# Designing a nanobody against a gammaproteobacterial transcriptional regulator

The target is a transcriptional regulator from Gammaproteobacteria.

Target sequence: MSLPPLYALRAFEVAARVNSFSKAAEVLNITPGAVSRHVRTLEMWFDCELFKRQGPRVEISEAGRVLAGQLHEGFRSIEWACRAFRSEKPPVAAEGTQYAHHEMVA

Starting nanobody, numbered sequentially along the chain: EVQLVESGGGLVEAGGSLRLSCVASGLTFDRYSMAWFRQVPGQEREFVSHIGSSGYWTYYADSVKGRFTISRDNAKNAMYLQMNELKPDDTAVYYCAALRPGVLGYRRPEKYDFWGQGTQVTVSS

This is the structural model for those sequences.
Amino acid sequence: MSLPPLYALRAFEVAARVNSFSKAAEVLNITPGAVSRHVRTLEMWFDCELFKRQGPRVEISEAGRVLAGQLHEGFRSIEWACRAFRSEKPPVAAEGTQYAHHEMVA
Amino acid sequence: EVQLVESGGGLVEAGGSLRLSCVASGLTFDRYSMAWFRQVPGQEREFVSHIGSSGYWTYYADSVKGRFTISRDNAKNAMYLQMNELKPDDTAVYYCAALRPGVLGYRRPEKYDFWGQGTQVTVSS
């Protein structure tokens, strides 16, 4: 499967959600420079600007908003798959309901 | 059986406001992206607004940007459309729709898996 580096996709998705390279760096436990480099890796891979850098400020571009929304859904799907498989529990939609009825993901 | 049920439509004067609701059942609501479309008789369904499964990312047609606000409450399996500064051109049947996450073309009605029956919004001049 041909994808850009997965950790770069994650770094971008976090940076887009928090709209800050330094805050994303804290979430990811890396430096803001590393976040910036991951984002630039994606910009090269897609051949488009994902963040506009205006002095000390960064702002997500329209293309960036489209990609960020899609990646957010993708990472949520990955999270659900991992949680469903974890400890061999039945898949559930909400954490608080898993004990009473143990239905397949609904 | 998946059901999407719209409510909150009605007659309102130009410049007024309405809040539409869409309540979902029969699906795991927080796994679906949601959208509002509208249709005038004899026309194709028009994209109005889209909201991602967590509610974080929202998108709007240019014609409604700044006037309409989409939101969702996953605990209530509900999506909403706050419509402000209504214009006669906003008169239409409004439909809620659900989309599997990650599907490209959220502005295209043929991509959506489930649809409500619609609620009429009429804006008088």

All structures here, and all verdicts on whether binding rises, falls or holds, are computed rather than measured.

## The loops around the target's Glu73

The first candidate swaps the nanobody's glycine 52 to threonine and glycine 102 to leucine, and the model reports essentially unaltered binding. Both glycines, in the CDR2 and CDR3 loops respectively, only graze the target's Glu73. Thr52 now rests against that glutamate and Leu102 reaches the target's Ser77, but the extra contact brings no clear gain. The starting design remains the baseline.

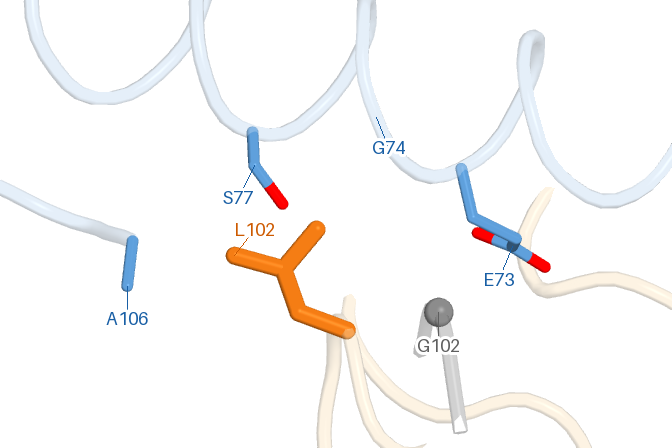
Glycine 102 to leucine near the target's Glu73, Gly74 and Ser77, with the old side chain gray, the new one orange and target residues blue. Throughout, dashed lines are the polar contacts of just the one model drawn; the text follows the consensus of the predictions, so the two can differ.

The predicted effect of leucine 27 to isoleucine with proline 101 to glutamate is detrimental. Position 27, in CDR1, has no lasting target contact either way. Glu101 lies against the target's Glu73 as the proline does, which may set like charges at odds. The binder's Gly102 gains a backbone hydrogen bond to Glu73, but its Ser53 loses a bond to that residue, and its Asp30 loses a backbone bond to the target's Arg76.

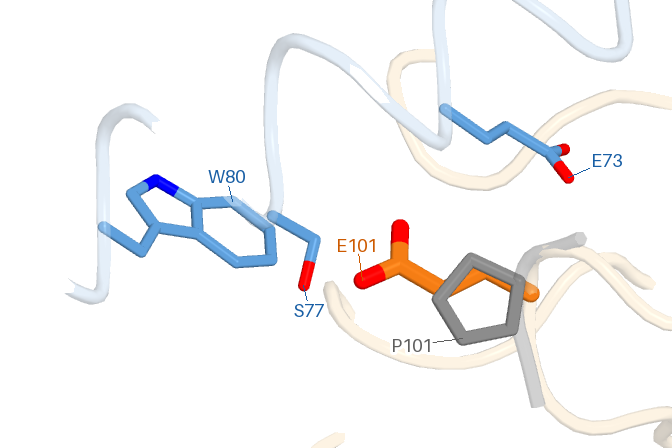
Proline 101 to glutamate, with the target's Glu73, Ser77 and Trp80.

Glycine 102 to leucine, this time with leucine 104 to methionine, makes for a binder predicted to be about unchanged. Leu102 now settles against the target's Glu73 and Gly74, while Met104 takes over the leucine's contact with the target's Gln70. Trading one flexible, greasy side chain for another seems to matter little here, and neither swap is kept.

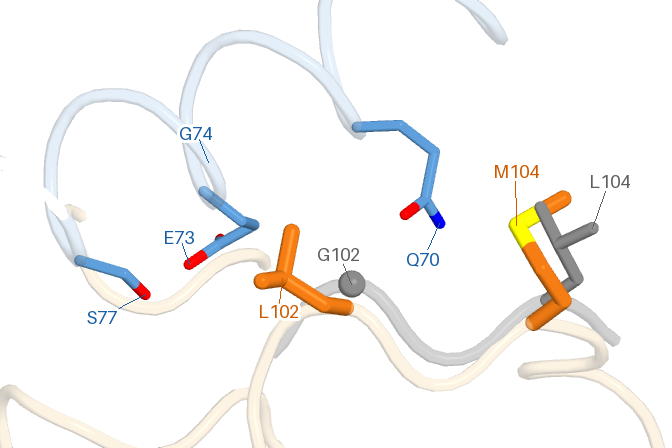
Glycine 102 to leucine and leucine 104 to methionine, with the target's Gln70, Glu73, Gly74 and Ser77.

## The binder's Trp57 and its neighbors

If arginine 31 to tryptophan and tryptophan 57 to leucine go ahead, the baseline is expected to be the better binder by far. In the baseline, CDR1's Arg31 leans on the target's Trp80, and CDR2's Trp57 spreads across the target's Ala16, Arg65, Ala68, Gly69 and His72. The candidate cannot be placed reliably on the target. Leucine plausibly covers too little of that patch, though the swap at 31 may share the blame.

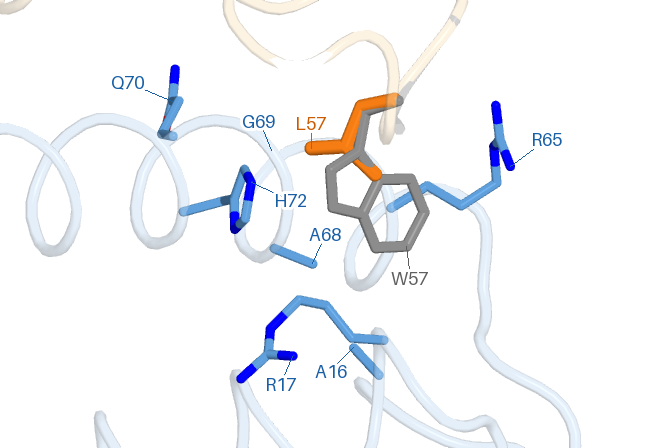
Tryptophan 57 to leucine, laid onto the baseline's pose, with target residues including Ala16, Arg65, Ala68, Gly69 and His72.

For serine 54 to aspartate with tryptophan 57 to glutamate, the model gives greatly impaired binding. Ser54 normally hydrogen-bonds to the target's His72 and touches its Arg76, but this candidate has no trustworthy pose to compare. Small residues such as alanine and glycine leave room for a broad ring to lie against a helix, and a charged glutamate is probably a poor stand-in. The aspartate's own effect cannot be separated out.

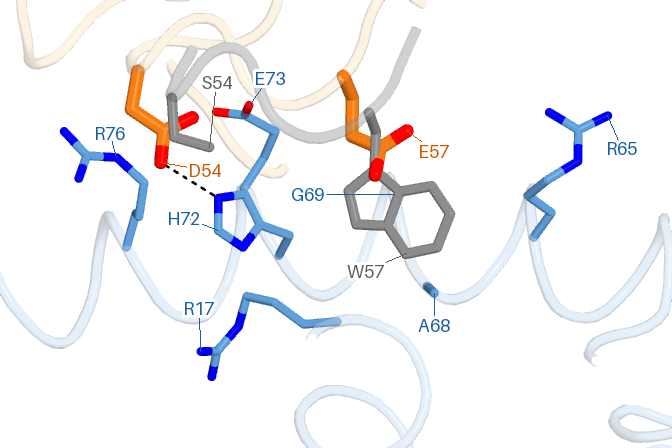
Tryptophan 57 to glutamate and serine 54 to aspartate, with target residues including Arg65, Gly69, His72 and Arg76.

The computed effect of glycine 52 to leucine with tyrosine 56 to arginine is unfavorable. Leu52 presses on the target's Gly69 and Glu73. Arg56 keeps the tyrosine's contact and backbone bond with the target's Arg17 and also reaches His72. The binder's Ser54 gains hydrogen bonds to Glu73, but Asp30 again lets go of Arg76. Crowding at 52, or one arginine beside another, could outweigh the added contacts.

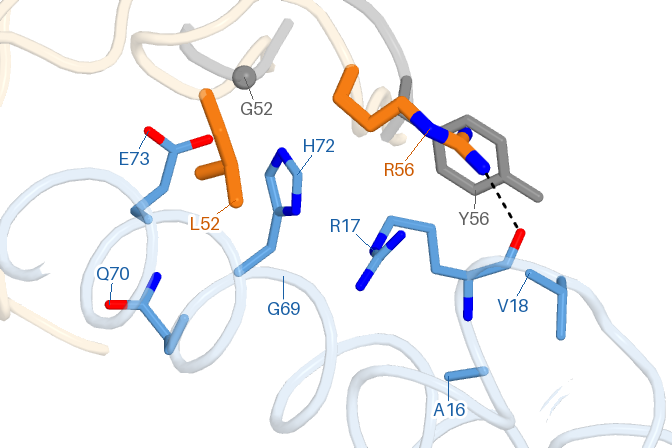
Tyrosine 56 to arginine and glycine 52 to leucine, with target residues including Arg17, Gly69, His72 and Glu73.

## The binder's Ser53, between Glu73 and Arg76

Arginine 31 to asparagine with serine 53 to alanine makes for a far worse binder in the prediction. The baseline's Ser53 hydrogen-bonds to the target's Glu73 and Arg76, and also holds Glu73 through its backbone. Alanine lacks the hydroxyl, and asparagine has less reach than arginine toward the target's Trp80. Either loss might explain why no convincing complex emerges.

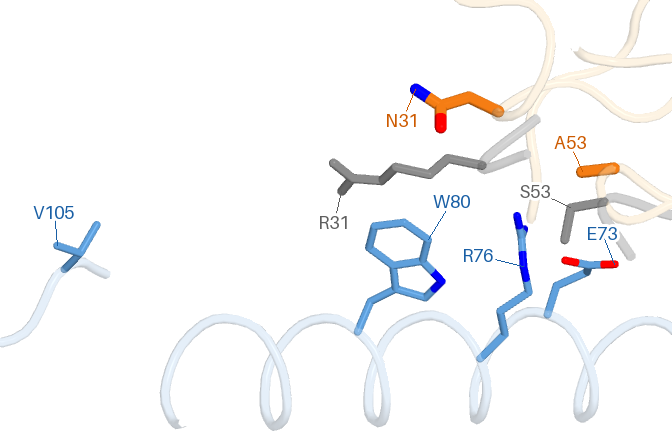
Serine 53 to alanine and arginine 31 to asparagine, with the target's Glu73, Arg76 and Trp80.

With glycine 52 to proline and serine 53 to threonine in place, the baseline is predicted to stay far ahead. The model finds no dependable arrangement for this pair. Threonine keeps a hydroxyl but adds a methyl group, and proline restricts a backbone that glycine leaves flexible. Both could distort the stretch of CDR2 facing the target's Glu73.

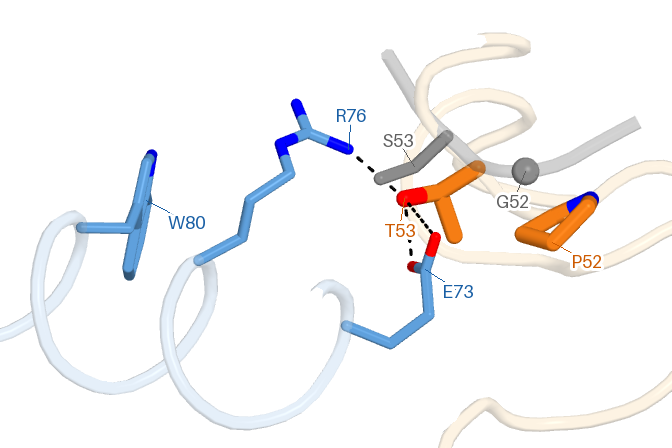
Serine 53 to threonine and glycine 52 to proline, with the target's Glu73, Arg76 and Trp80.

## The edge around the target's Arg65

Modelling tyrosine 59 to threonine with leucine 104 to histidine yields severely impaired binding. CDR2's Tyr59 hydrogen-bonds to the backbone of the target's Arg65, a distance threonine is probably too short to span. Histidine meanwhile puts a polar ring where leucine meets the target's Gln70. The resulting pose is too uncertain to show which matters more.

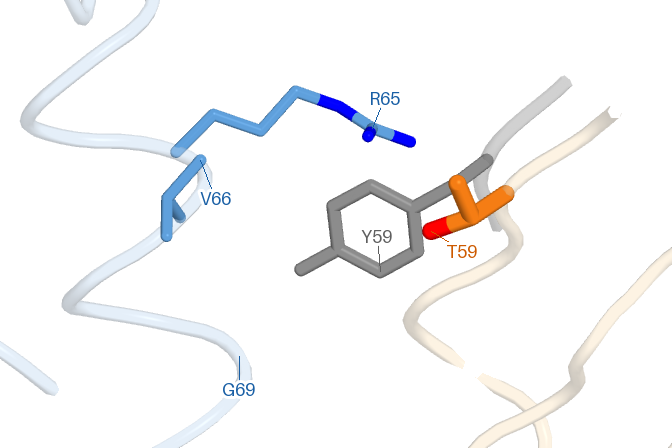
Tyrosine 59 to threonine, with the target's Arg65, Val66 and Gly69.

The predicted effect of tyrosine 56 to glutamine with threonine 58 to aspartate is favorable. Gln56 gives up the tyrosine's bond to the backbone of the target's Arg17, but still lies against that residue and now touches His72. Asp58 keeps the threonine's backbone bond to the target's Arg65 and adds a salt bridge to it. That charge pairing is an appealing explanation, although the swaps arrive together. Both enter the baseline.

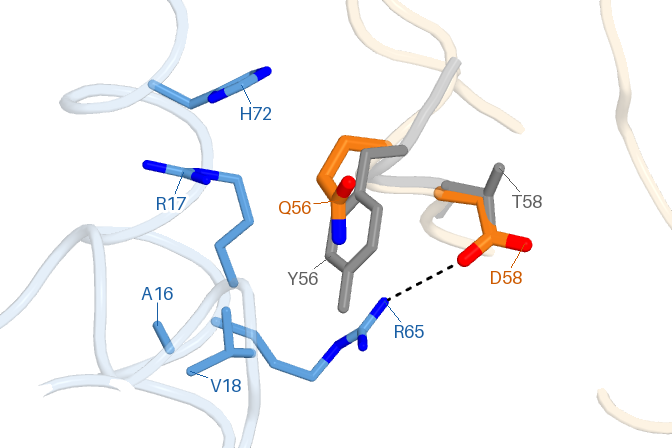
Tyrosine 56 to glutamine and threonine 58 to aspartate, with target residues including Arg17, Arg65 and His72.

Serine 54 to asparagine with aspartate 58 to glutamine makes for a much poorer predicted binder than this new baseline. Neutral glutamine cannot form the salt bridge to the target's Arg65, and asparagine puts a bulkier amide where serine meets the target's His72 and Arg76. With no credible pose, both remain suspects.

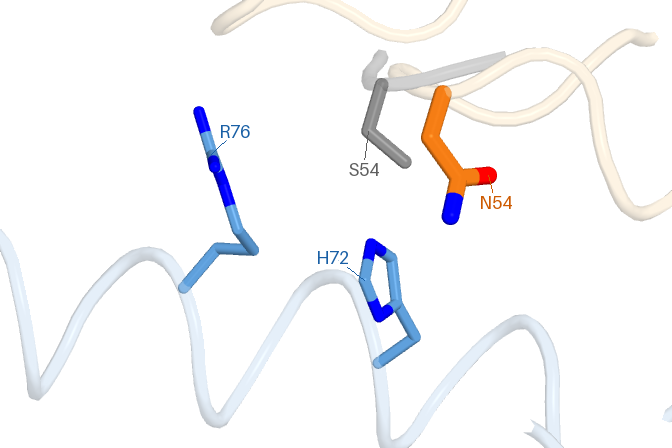
Serine 54 to asparagine, with the target's His72 and Arg76.

## The stretch from the target's His72 to Trp80

If arginine 31 to asparagine and serine 53 to alanine are applied to the current baseline, it is expected to outperform the candidate by a wide margin. As before, the model cannot settle on a complex. The changes at 56 and 58 apparently do not compensate for disturbing the contacts with the target's Glu73, Arg76 and Trp80.

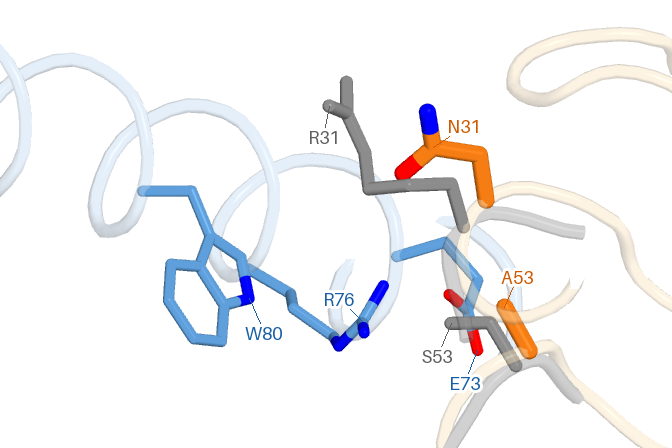
Serine 53 to alanine and arginine 31 to asparagine, shown beside the target's Glu73, Arg76 and Trp80.

The model's verdict on serine 53 to threonine with serine 54 to asparagine is sharply impaired binding. Thr53 still hydrogen-bonds to the target's Glu73, and Asn54 to its His72, but neither retains its serine's contact with Arg76. The binder's Gln56 also slips off His72, and its Tyr59 stops resting against the target's Arg65. Similar chemistry is seemingly not enough when the loop's fit shifts.

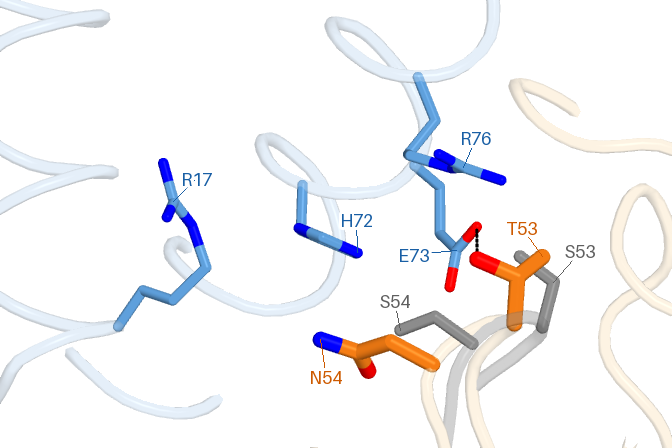
Serine 53 to threonine and serine 54 to asparagine, with the target's Arg17, His72, Glu73 and Arg76.

The effect of arginine 31 to lysine with aspartate 58 to serine is computed to be detrimental. Lys31 keeps both the positive charge and the contact with the target's Trp80. Ser58 keeps the backbone bond to the target's Arg65 but forfeits the salt bridge. That loss is the likelier cause, though lysine may also sit less well on an aromatic ring than arginine's flat tip does.

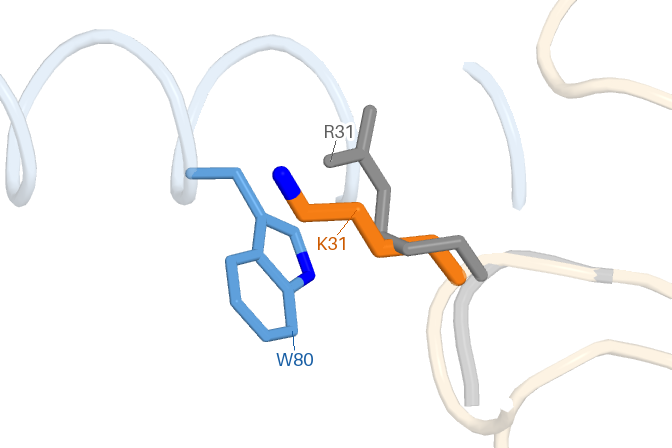
Arginine 31 to lysine, with the target's Trp80.

## The binder's positions 54 and 104

Serine 54 to aspartate with leucine 104 to phenylalanine makes for a better predicted binder. Asp54 preserves the hydrogen bond to the target's His72, nestles against it and forms a salt bridge with Arg76, despite lying near the target's negative Glu73. Phe104 offers the target's Gln70 a broader surface than leucine does. Either swap may contribute, and both join the baseline. Aspartate's earlier poor showing now looks more like a consequence of losing Trp57.

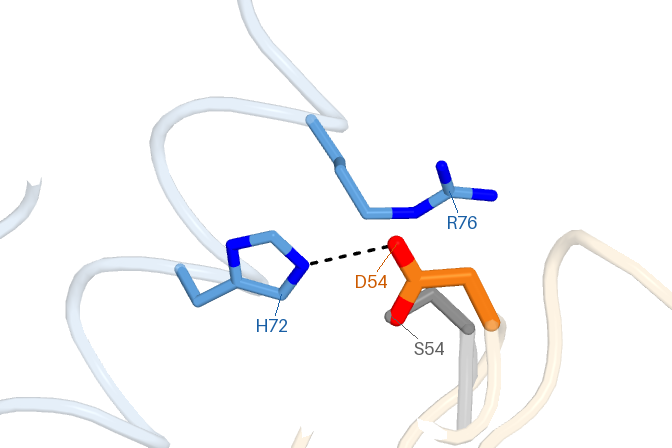
Serine 54 to aspartate, with the target's His72 and Arg76.

Should aspartate 54 to proline and phenylalanine 104 to leucine go ahead, the baseline is predicted to remain much the stronger binder. No reliable pose is found. Since Leu104 is present in the previous baseline, which does dock, proline is the probable culprit. It stiffens the loop, and its side chain can neither hydrogen-bond to the target's His72 nor pair with Arg76.

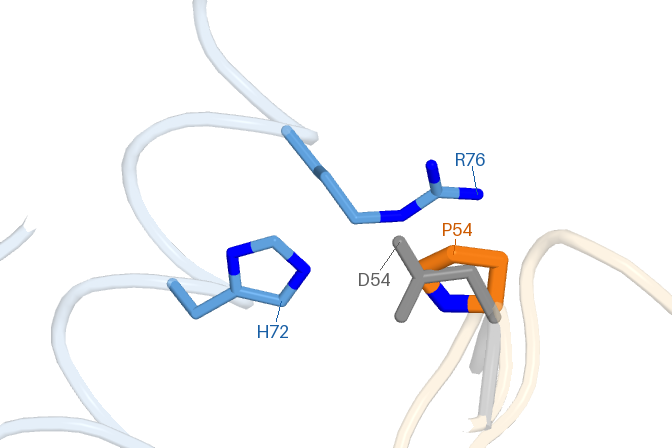
Aspartate 54 to proline, laid onto the baseline's pose, with the target's His72 and Arg76.

For aspartate 54 to asparagine with phenylalanine 104 to alanine, the model returns heavily impaired binding. Asn54 holds on to the target's His72 but loses Arg76, while Ala104 no longer reaches Gln70. The binder's Ser53 also loses its bond to Arg76, its Gln56 leaves His72, and its Tyr59 stops leaning on Arg65. New contacts from Gln56, Trp57 and Pro101, to the target's Arg17 backbone, Ile60 and Ser77 respectively, evidently do not make up the difference.

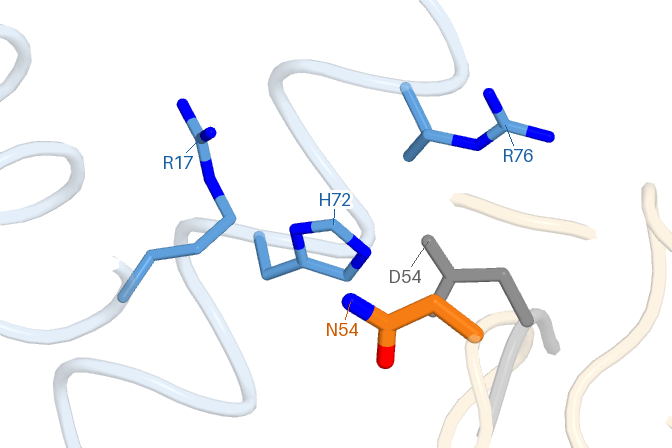
Aspartate 54 to asparagine, with the target's Arg17, His72 and Arg76.

## What this target wants

The best design carries Asp54, Gln56, Asp58 and Phe104. It is predicted to bind far better than the start, with moderate confidence in the modelled interface.

Final nanobody: EVQLVESGGGLVEAGGSLRLSCVASGLTFDRYSMAWFRQVPGQEREFVSHIGSDGQWDYYADSVKGRFTISRDNAKNAMYLQMNELKPDDTAVYYCAALRPGVFGYRRPEKYDFWGQGTQVTVSS

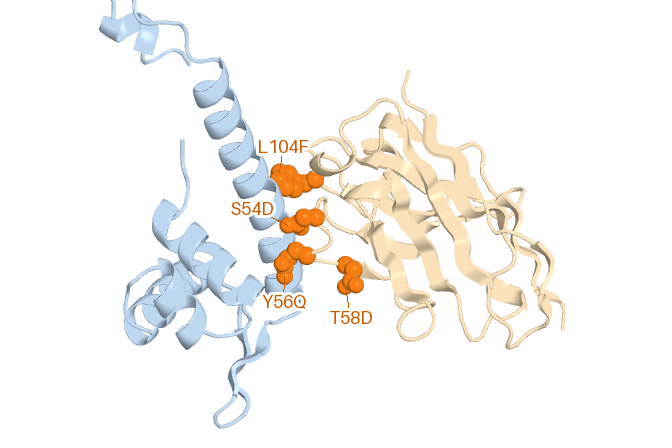
The whole final complex, with the target pale blue, the binder pale orange and side chains that differ from the start as orange spheres.

The predictions favor a binder that grips this largely helical site mainly through CDR2. They favor aspartates at 54 and 58, paired with the target's Arg76 and Arg65, and a small serine at 53 linking its Glu73 and Arg76. A broad tryptophan at 57 covers the patch around the target's Ala68 and Gly69, flanked by glutamine at 56 against Arg17 and His72, and tyrosine at 59 reaching the Arg65 backbone.

Outside CDR2, the favored design holds the target's Arg76 with the backbone of Asp30, meets its Ser77 and Trp80 with Arg31, and covers its Gln70 with a large hydrophobic side chain at 104.

Because the swaps come in pairs, most single-position preferences are inferences. With that caveat, the predictions argue against replacing Ser53 or Trp57, putting asparagine or proline at 54, removing the charge at 58, or placing an acid at 101 against the target's Glu73. Simply adding bulk at 52 or 102 brings no predicted gain.